Recognition of cofilin by a nanobody

The target was cofilin from Sclerotiniaceae, an actin-binding protein: MKLQKKIKWIVYKINDEGTKVVVDTSSESADWEPFREVLVNAKALNKNKTQGKGPRYAVYDFNYDLANGEGQRTKLTFISWSPDDASTFPKMMYASTKESFKRALSGLSGDELQANDEADLEENEMLKTVSKGTAALK

The starting binder was a nanobody of 117 residues: EVQLVESGGGLVQTGGSLRLSCTASGSISRFNIMGWYRQVPGTQYELVAGIDNGGNTDYEDSVKGRFTISRDNAKNTLYLQMNSLKPEDTGMYYCAGLSFEKGSLSWGQGTQVTVSS

Folding the sequences together gives this model.
Amino acid sequence: MKLQKKIKWIVYKINDEGTKVVVDTSSESADWEPFREVLVNAKALNKNKTQGKGPRYAVYDFNYDLANGEGQRTKLTFISWSPDDASTFPKMMYASTKESFKRALSGLSGDELQANDEADLEENEMLKTVSKGTAALK
Amino acid sequence: EVQLVESGGGLVQTGGSLRLSCTASGSISRFNIMGWYRQVPGTQYELVAGIDNGGNTDYEDSVKGRFTISRDNAKNTLYLQMNSLKPEDTGMYYCAGLSFEKGSLSWGQGTQVTVSS
């Protein structure tokens, strides 16, 4: 086996047929802004055949320093992106699929982040939640 | 912890109608979206119809024009009017509510709809 590259985050989507969850985008870079942009720009097909904002799932490997200086922590965290202005069917479909999909994933820290608008995608706010207030903020 | 309870299911012949009701133990206005799901035994849940706080509705293609979702916030009740029923509509029908804050569904226990040919 050659050395495996370390994925830092994966974004998943439900396929257009609504039958399975597939990988949308992934990255080996922990840069926050490219991750945020994938979610903010995510699209889904509405029932009327138009494209609109779409929900996504993500798994993000948070690595952070403790604010007290006593080291670093990592948390592999599930994020549910459901933008407020996405249409009804995609939002309900992602909500109904979420728990079974989470059970298919391994290594999750157990914390889940729910994000519904761009303010919810602020990196320091997510770090506060993931670390329960112990992370050194950026 | 709002409890959702469905009623109005039953046995009906092809071409018939049923009206499902879903009564909540608390205010349904706390749900940003409500919907009806159905499950044919051995299959996954299918979202049949949805309605948001603004009254916007959306339907699965196979029921569009035959089913109408509505809500009455004063009675804390969600409805599904099902007309021109077909055997393919047979299944267990579930009321569900989505709160954006929690990002998960509250589910009812279901009501059986059986459409005979």
């Amino acid at each position: 086996m050659k050395l495996q590259k370390k994925i830092k985050w994966i974004v998943y989507k439900i396929n257009d047929e609504g039958t399975k969850v597939v990988v949308d985008t992934s990255s080996e870079s922990a840069d926050w802004e490219p991750f945020r942009e994938v979610l903010v720009n995510a699209k889904a097909l509405n029932k009327n055949k138009t494209q609109g904002k779409g929900p996504r799932y993500a798994v993000y490997d948070f690595n952070y320093d403790l604010a007290n200086g006593e080291g670093q922590r990592t948390k592999l965290t599930f994020i549910s992106w459901s933008p407020d202005d996405a249409s009804t069917f995609p939002k309900m479909m992602y909500a109904s699929t979420k728990e079974s999909f989470k059970r298919a994933l391994s290594g999750l820290s157990g914390d889940e982040l729910q994000a519904n608008d761009e303010a919810d995608l602020e990196e320091n706010e997510m770090l506060k939640t993931v670390s329960k207030g112990t992370a050194a903020l950026k | 912890e709002v409890q959702l309870v469905e009623s109005g299911g039953g046995l009906v012949q092809t071409g018939g109608s049923l009206r499902l009701s879903c009564t909540a133990s608390g205010s349904i206005s706390r749900f940003n979206i409500m919907g009806w799901y159905r499950q044919v035994p051995g299959t996954q849940y299918e979202l049949v119809a949805g309605i948001d706080n603004g009254g916007n509705t959306d339907y699965e293609d196979s029921v569009k024009g035959r089913f109408t979702i509505s809500r009455d916030n004063a009675k804390n009740t969600l409805y599904l009017q099902m007309n021109s029923l077909k055997p393919e509509d047979t299944g267990m029908y579930y009321c569900a509510g989505l709160s954006f804050e929690k990002g998960s569904l509250s589910w009812g226990q279901g009501t059986q709809v059986t459409v005979s040919s």

The site centred on a helical stretch of cofilin from Thr88 to Lys98, where Phe89, Met92 and Ala95 offered a nonpolar surface. Around it lay polar and charged target residues, including Lys47, Ser82, Asp84, Gln114 and Asn116. The nanobody covered this stretch with Ile33 of CDR1, Leu98 and Leu105 of CDR3, and framework residues such as Tyr37 and Leu47. Numbering is sequential along each chain and follows no antibody scheme.

All structures and outcomes here came from computation, and no affinity was measured. Each trial was compared with the reference, the best design up to that point.

1. Leu98Asn, in CDR3, scored about level with the starting design and was not kept. Leucine had rested against target Lys91, Met92 and Ala95, whereas the more polar asparagine retained only Ala95. Other contacts also disappeared, including a hydrogen bond from the backbone of binder Gly103 to target Lys98, while binder Ser104 reached target Glu99. The contacts did not explain why these losses cost so little.

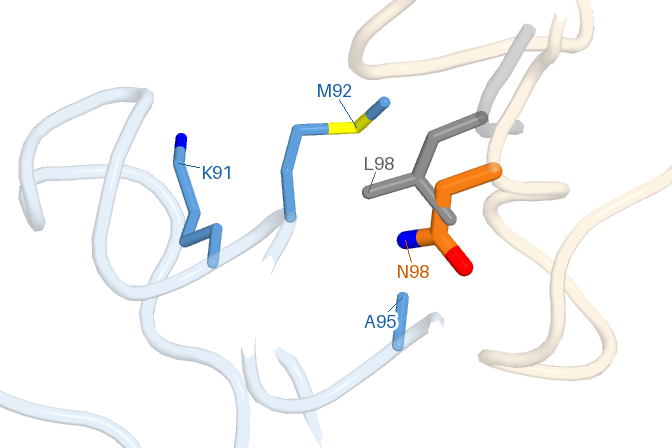
Leu98Asn beside target Lys91, Met92 and Ala95, with the old side chain gray, the new one orange and target residues blue. In every panel, a dashed line is a polar contact in that particular model; the description keeps to bonds found in a majority of the models.

2. Leu105Glu, in CDR3, was predicted to weaken binding greatly. Leucine had covered target Met92, Ala95 and Ser96, and the variant could not be placed reliably. The likely difficulty was the cost of stripping water from a carboxylate against a mostly nonpolar patch.

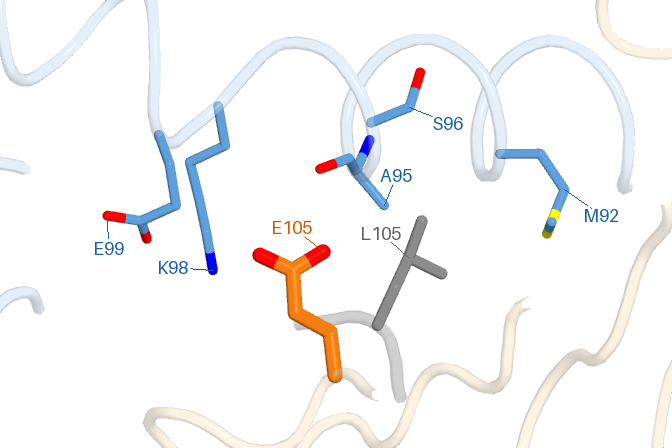
Leu105Glu with target Met92, Ala95, Ser96, Lys98 and Glu99.

3. For Gly50Glu, in CDR2, the predicted effect was negative. Glycine had only grazed target Thr88 and Phe89, and with glutamate the binding geometry became uncertain. There may have been too little room for a long, charged side chain.

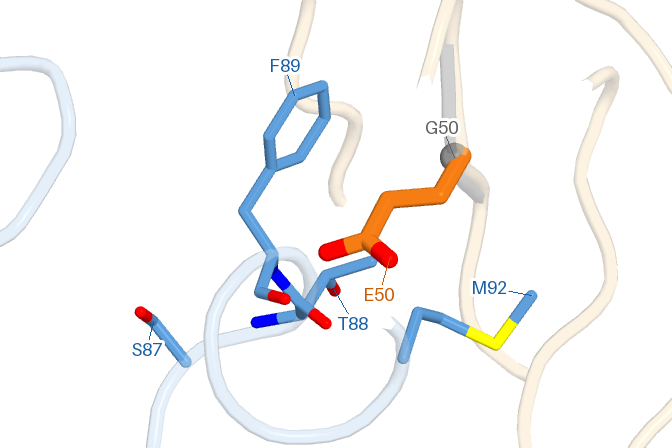
Gly50Glu laid onto the earlier design's pose, near target Ser87, Thr88, Phe89 and Met92.

4. Asp58Glu, in CDR2, scored above the starting design and became the reference. Aspartate had lain against target Lys47 and Phe89. Glutamate lay against Thr88 and Phe89 and formed hydrogen bonds to the backbone of both. Since the charge was unchanged, reach probably mattered: one more methylene could bring the carboxylate to the first turn of the helix, where backbone NH groups lack partners within the helix.

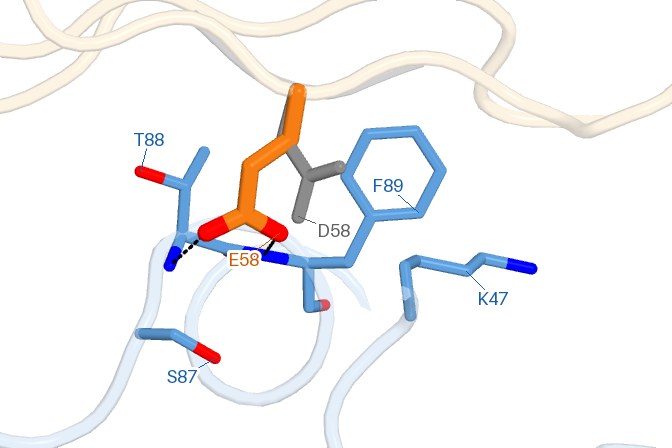
Asp58Glu with target Lys47, Ser87, Thr88 and Phe89.

5. Glu101Arg, in CDR3, was predicted to strengthen binding and was carried forward. Glutamate had brushed target Gln114, and arginine made similarly light contact with Gln114 and Asn116. Binder Trp107 also regained a contact with target Ser96 seen at the start. A positive charge may have suited the acidic target residues nearby, although no salt bridge from it appeared at this stage.

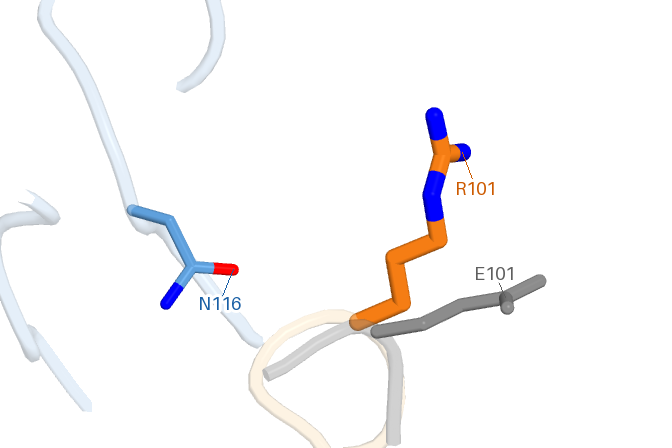
Glu101Arg beside target Asn116.

6. Asp52Ile in CDR2, together with Arg101Gly and Leu105Arg in CDR3, scored far below the reference. Binder Asp52 and Arg101 had made only marginal contacts, while Leu105 had covered target Met92, Ala95 and Ser96. No dependable model of the complex emerged. Loss of the leucine's nonpolar contact was a plausible cause, but the three replacements could not be separated here.

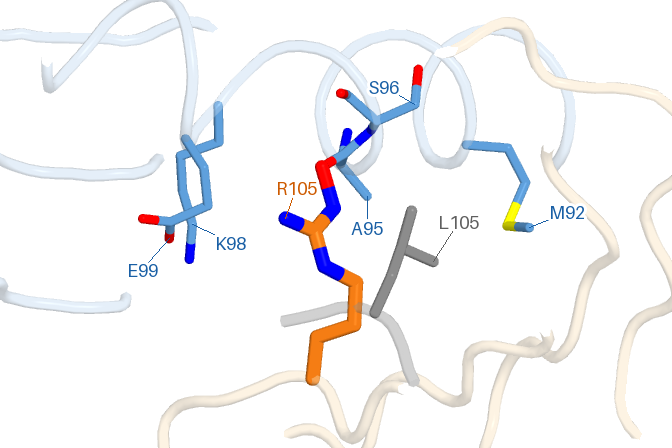
Leu105Arg with target Met92, Ala95, Ser96, Lys98 and Glu99.

7. Leu98Phe had a negative predicted effect. Of leucine's target partners, Lys91, Met92 and Ala95, the ring kept only Ala95. Binder Leu105 also lost target Met92, although binder Leu47 gained target Met93. Hydrophobicity alone was apparently insufficient, and the rigid ring may have fitted poorly in this version of CDR3.

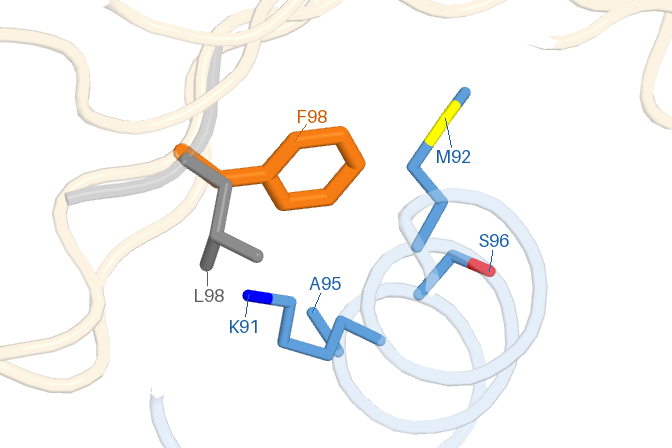
Leu98Phe with target Lys91, Met92, Ala95 and Ser96.

8. Leu98Tyr was predicted to weaken binding sharply. Tyrosine likewise held target Ala95 while giving up Lys91 and Met92, and its hydroxyl found no hydrogen-bond partner on cofilin. Binder Phe100 gained contact with target Asn116 and binder Trp107 left target Ser96, suggesting a shift in how the loop sat.

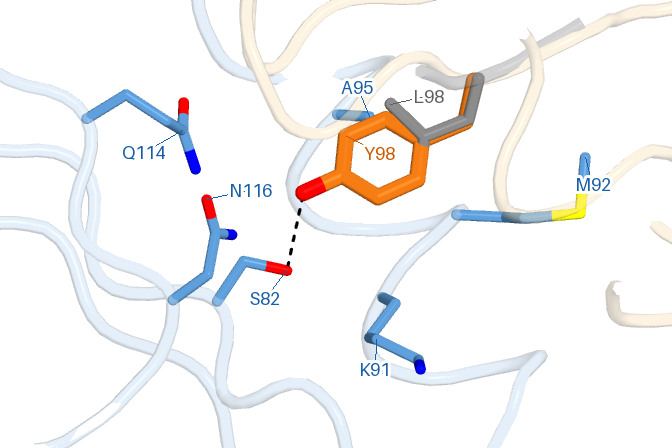
Leu98Tyr among target Ser82, Lys91, Met92, Ala95, Gln114 and Asn116.

9. With Asp52Lys, in CDR2, the predicted effect was positive, and the variant became the reference. Aspartate had scarcely reached target Thr88. Lysine lay against it and donated a hydrogen bond to the backbone of target Ala86, a combination suited to a long chain ending in an amino group. Gains in CDR3 may also have contributed: binder Arg101 formed a salt bridge with target Asp117, the Gly103 backbone bonded to target Gln114, and Ser104 bonded to target Lys98.

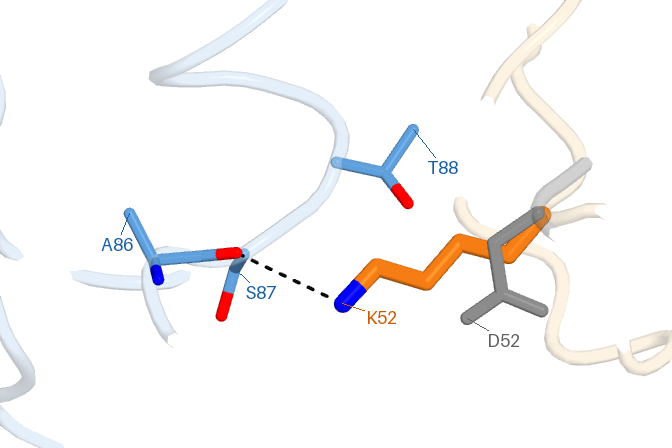
Asp52Lys with target Ala86, Ser87 and Thr88.

10. Glu58Ile in CDR2, combined with Gly103Pro and Ser104Ala in CDR3, scored far below the reference. All three original residues had made hydrogen bonds: Glu58 to the backbone of target Thr88 and Phe89, Gly103 through its own backbone to target Lys98 and Gln114, and Ser104 to target Lys98. The variant had no trustworthy placement. Removing polar groups and constraining the loop with proline could both have hurt, but no single replacement could be blamed.

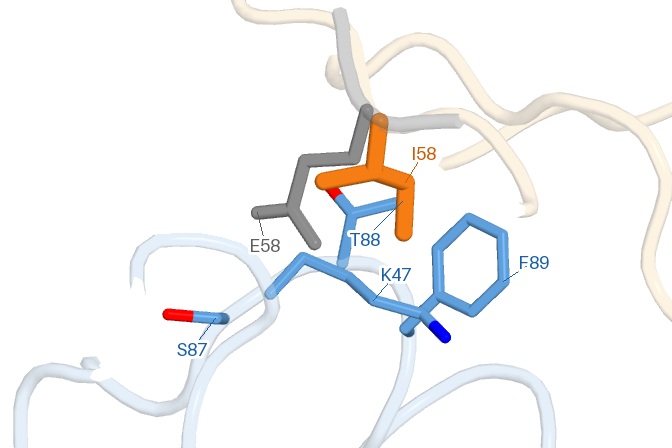
Glu58Ile laid onto the earlier design's pose, near target Lys47, Ser87, Thr88 and Phe89.

11. Leu98Tyr, now made in the reference carrying Lys52, had a strongly negative predicted effect. Tyrosine again kept only target Ala95 of leucine's partners. Binder Arg101 lost its salt bridges to target Asp84 and Asp117 and its contact with Asn116, so the disturbance seemed to spread along CDR3.

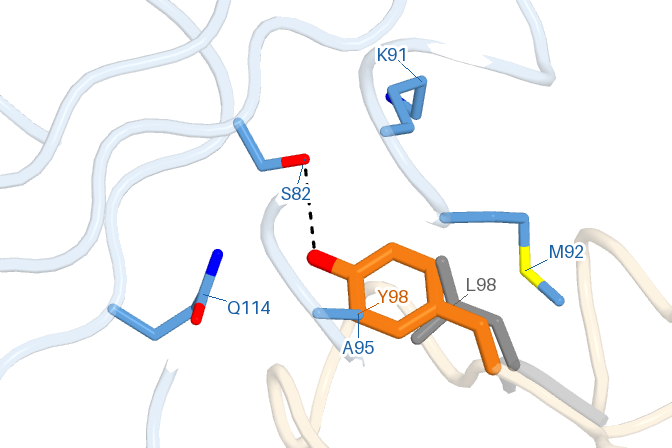
Leu98Tyr with target Ser82, Lys91, Met92, Ala95 and Gln114.

12. Phe100Thr, in CDR3, left predicted binding essentially unchanged, and the reference stood. Phenylalanine had only skimmed target Asp84, whereas threonine bonded through its backbone to target Asn116. That gain may have been offset, since binder Arg101 lost its contacts with target Asp84, Asn116 and Asp117, and binder Lys52 came close to the like charge of target Lys91.

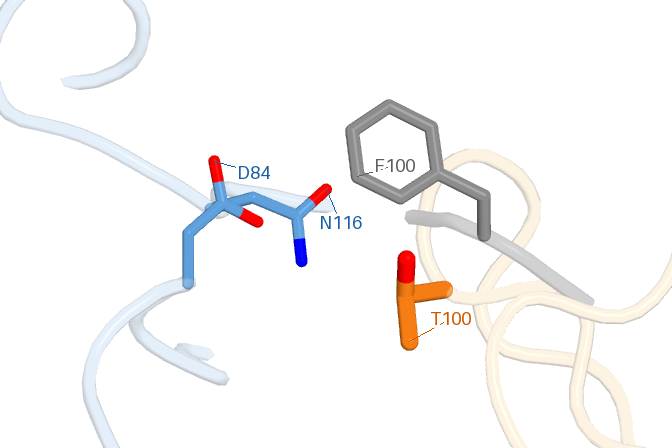
Phe100Thr with target Asp84 and Asn116.

13. Leu98Tyr, Ser99Asn and Phe100Thr, made together in CDR3, were predicted to strengthen binding, and all three were kept. Tyrosine now preserved leucine's contacts with target Lys91, Met92 and Ala95 and added hydrogen bonds to Ser82 and Gln114. The backbone of binder Thr100 bonded to target Gln114 and Asn116, while binder position 99 had no consistent target contact before or after. Binder Arg101 gained a hydrogen bond to target Asn116 but lost its salt bridges to Asp84 and Asp117, and binder Gly103 lost its bond to target Gln114. On the same reference, tyrosine alone had scored far lower and threonine alone about level, so the replacements apparently cooperated, perhaps by reshaping the loop to seat the ring. Ser99Asn was never tested alone, and its share remained unknown.

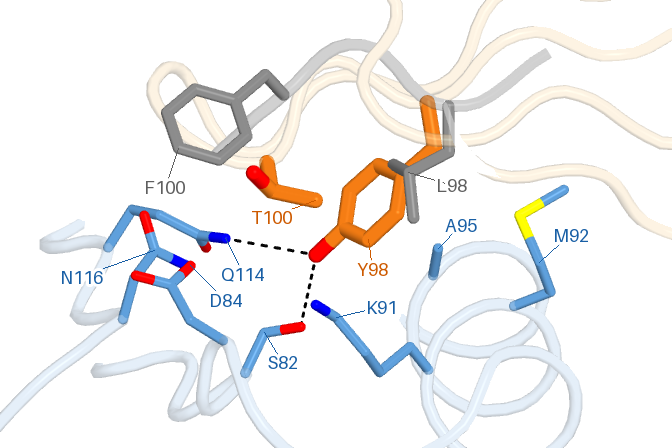
Leu98Tyr and Phe100Thr with target Ser82, Asp84, Lys91, Met92, Ala95, Gln114 and Asn116.

14. Glu58His scored far below the reference. Histidine touched target Lys47, Thr88 and Phe89 but made none of glutamate's hydrogen bonds to the backbone. Binder Glu60 also lost contact with target Phe89, and binder Tyr98 with target Lys91. Like the earlier aspartate, histidine suggested that touching this end of the helix was worth less than bonding to it.

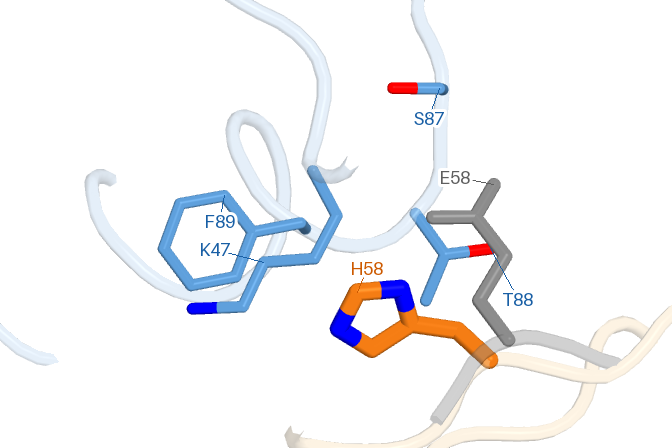
Glu58His with target Lys47, Ser87, Thr88 and Phe89.

15. Leu105Arg, this time alone, was predicted to weaken binding greatly. Leucine had sat against target Ala95 and Ser96, which arginine hardly touched. Binder Tyr98 lost target Ser82 and Lys91, and binder Glu60 lost its salt bridge to target Lys47. New contacts from binder Leu47 to target Met93 and from binder Thr100 to target Lys91 did not compensate. Taken with Leu105Glu, this implied that the patch tolerated charge of either sign poorly.

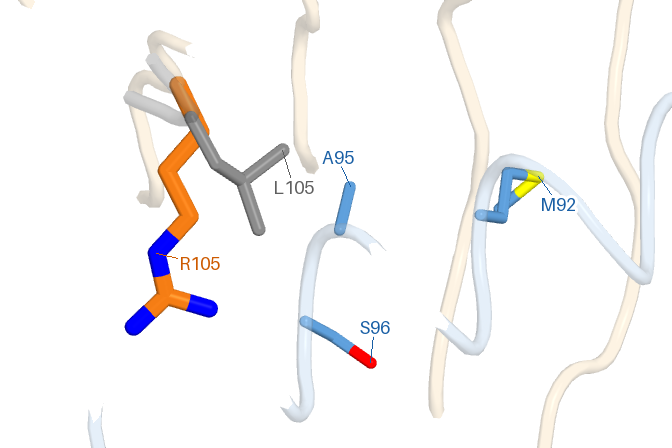
Leu105Arg with target Met92, Ala95 and Ser96.

The best design overall came from trial 13 and carried Asp52Lys, Asp58Glu, Leu98Tyr, Ser99Asn, Phe100Thr and Glu101Arg. It scored far above the start, and its interface was predicted with confidence.

Its sequence was: EVQLVESGGGLVQTGGSLRLSCTASGSISRFNIMGWYRQVPGTQYELVAGIKNGGNTEYEDSVKGRFTISRDNAKNTLYLQMNSLKPEDTGMYYCAGYNTRKGSLSWGQGTQVTVSS

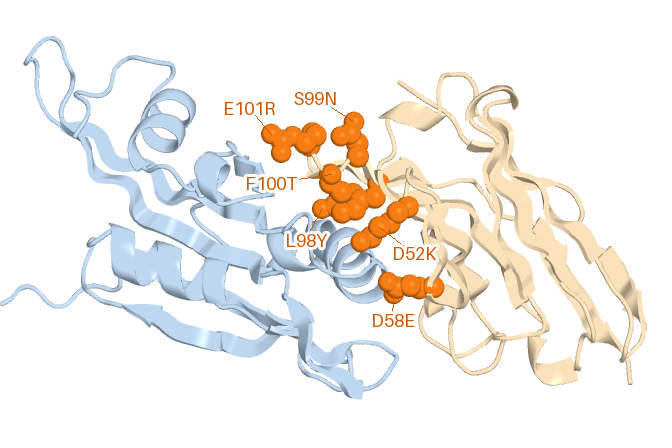
The final complex, with cofilin pale blue, the nanobody pale orange and side chains that differ from the start as orange spheres.

The predictions favored a binder that covered cofilin's nonpolar helical face and formed hydrogen bonds around it. Binder Ile33, Tyr37 and Leu47, none of them varied, gathered around target Met92, while Leu105 covered target Ala95 and Ser96. Near the start of the helix, the preference was for side chains long enough to bond to the target backbone: a donor, lysine, at binder position 52 and an acceptor, glutamate, at 58. In CDR3, arginine was favored over glutamate at 101, where it finally met target Asn116 and Asp120. Tyrosine at binder position 98 joined the nonpolar face to its polar rim, but was favored only in the company of Asn99 and Thr100. The predictions argued against charge at binder position 105, glutamate in place of Gly50, loss of the Glu58 hydrogen bonds, and an aromatic ring at 98 without the neighboring replacements.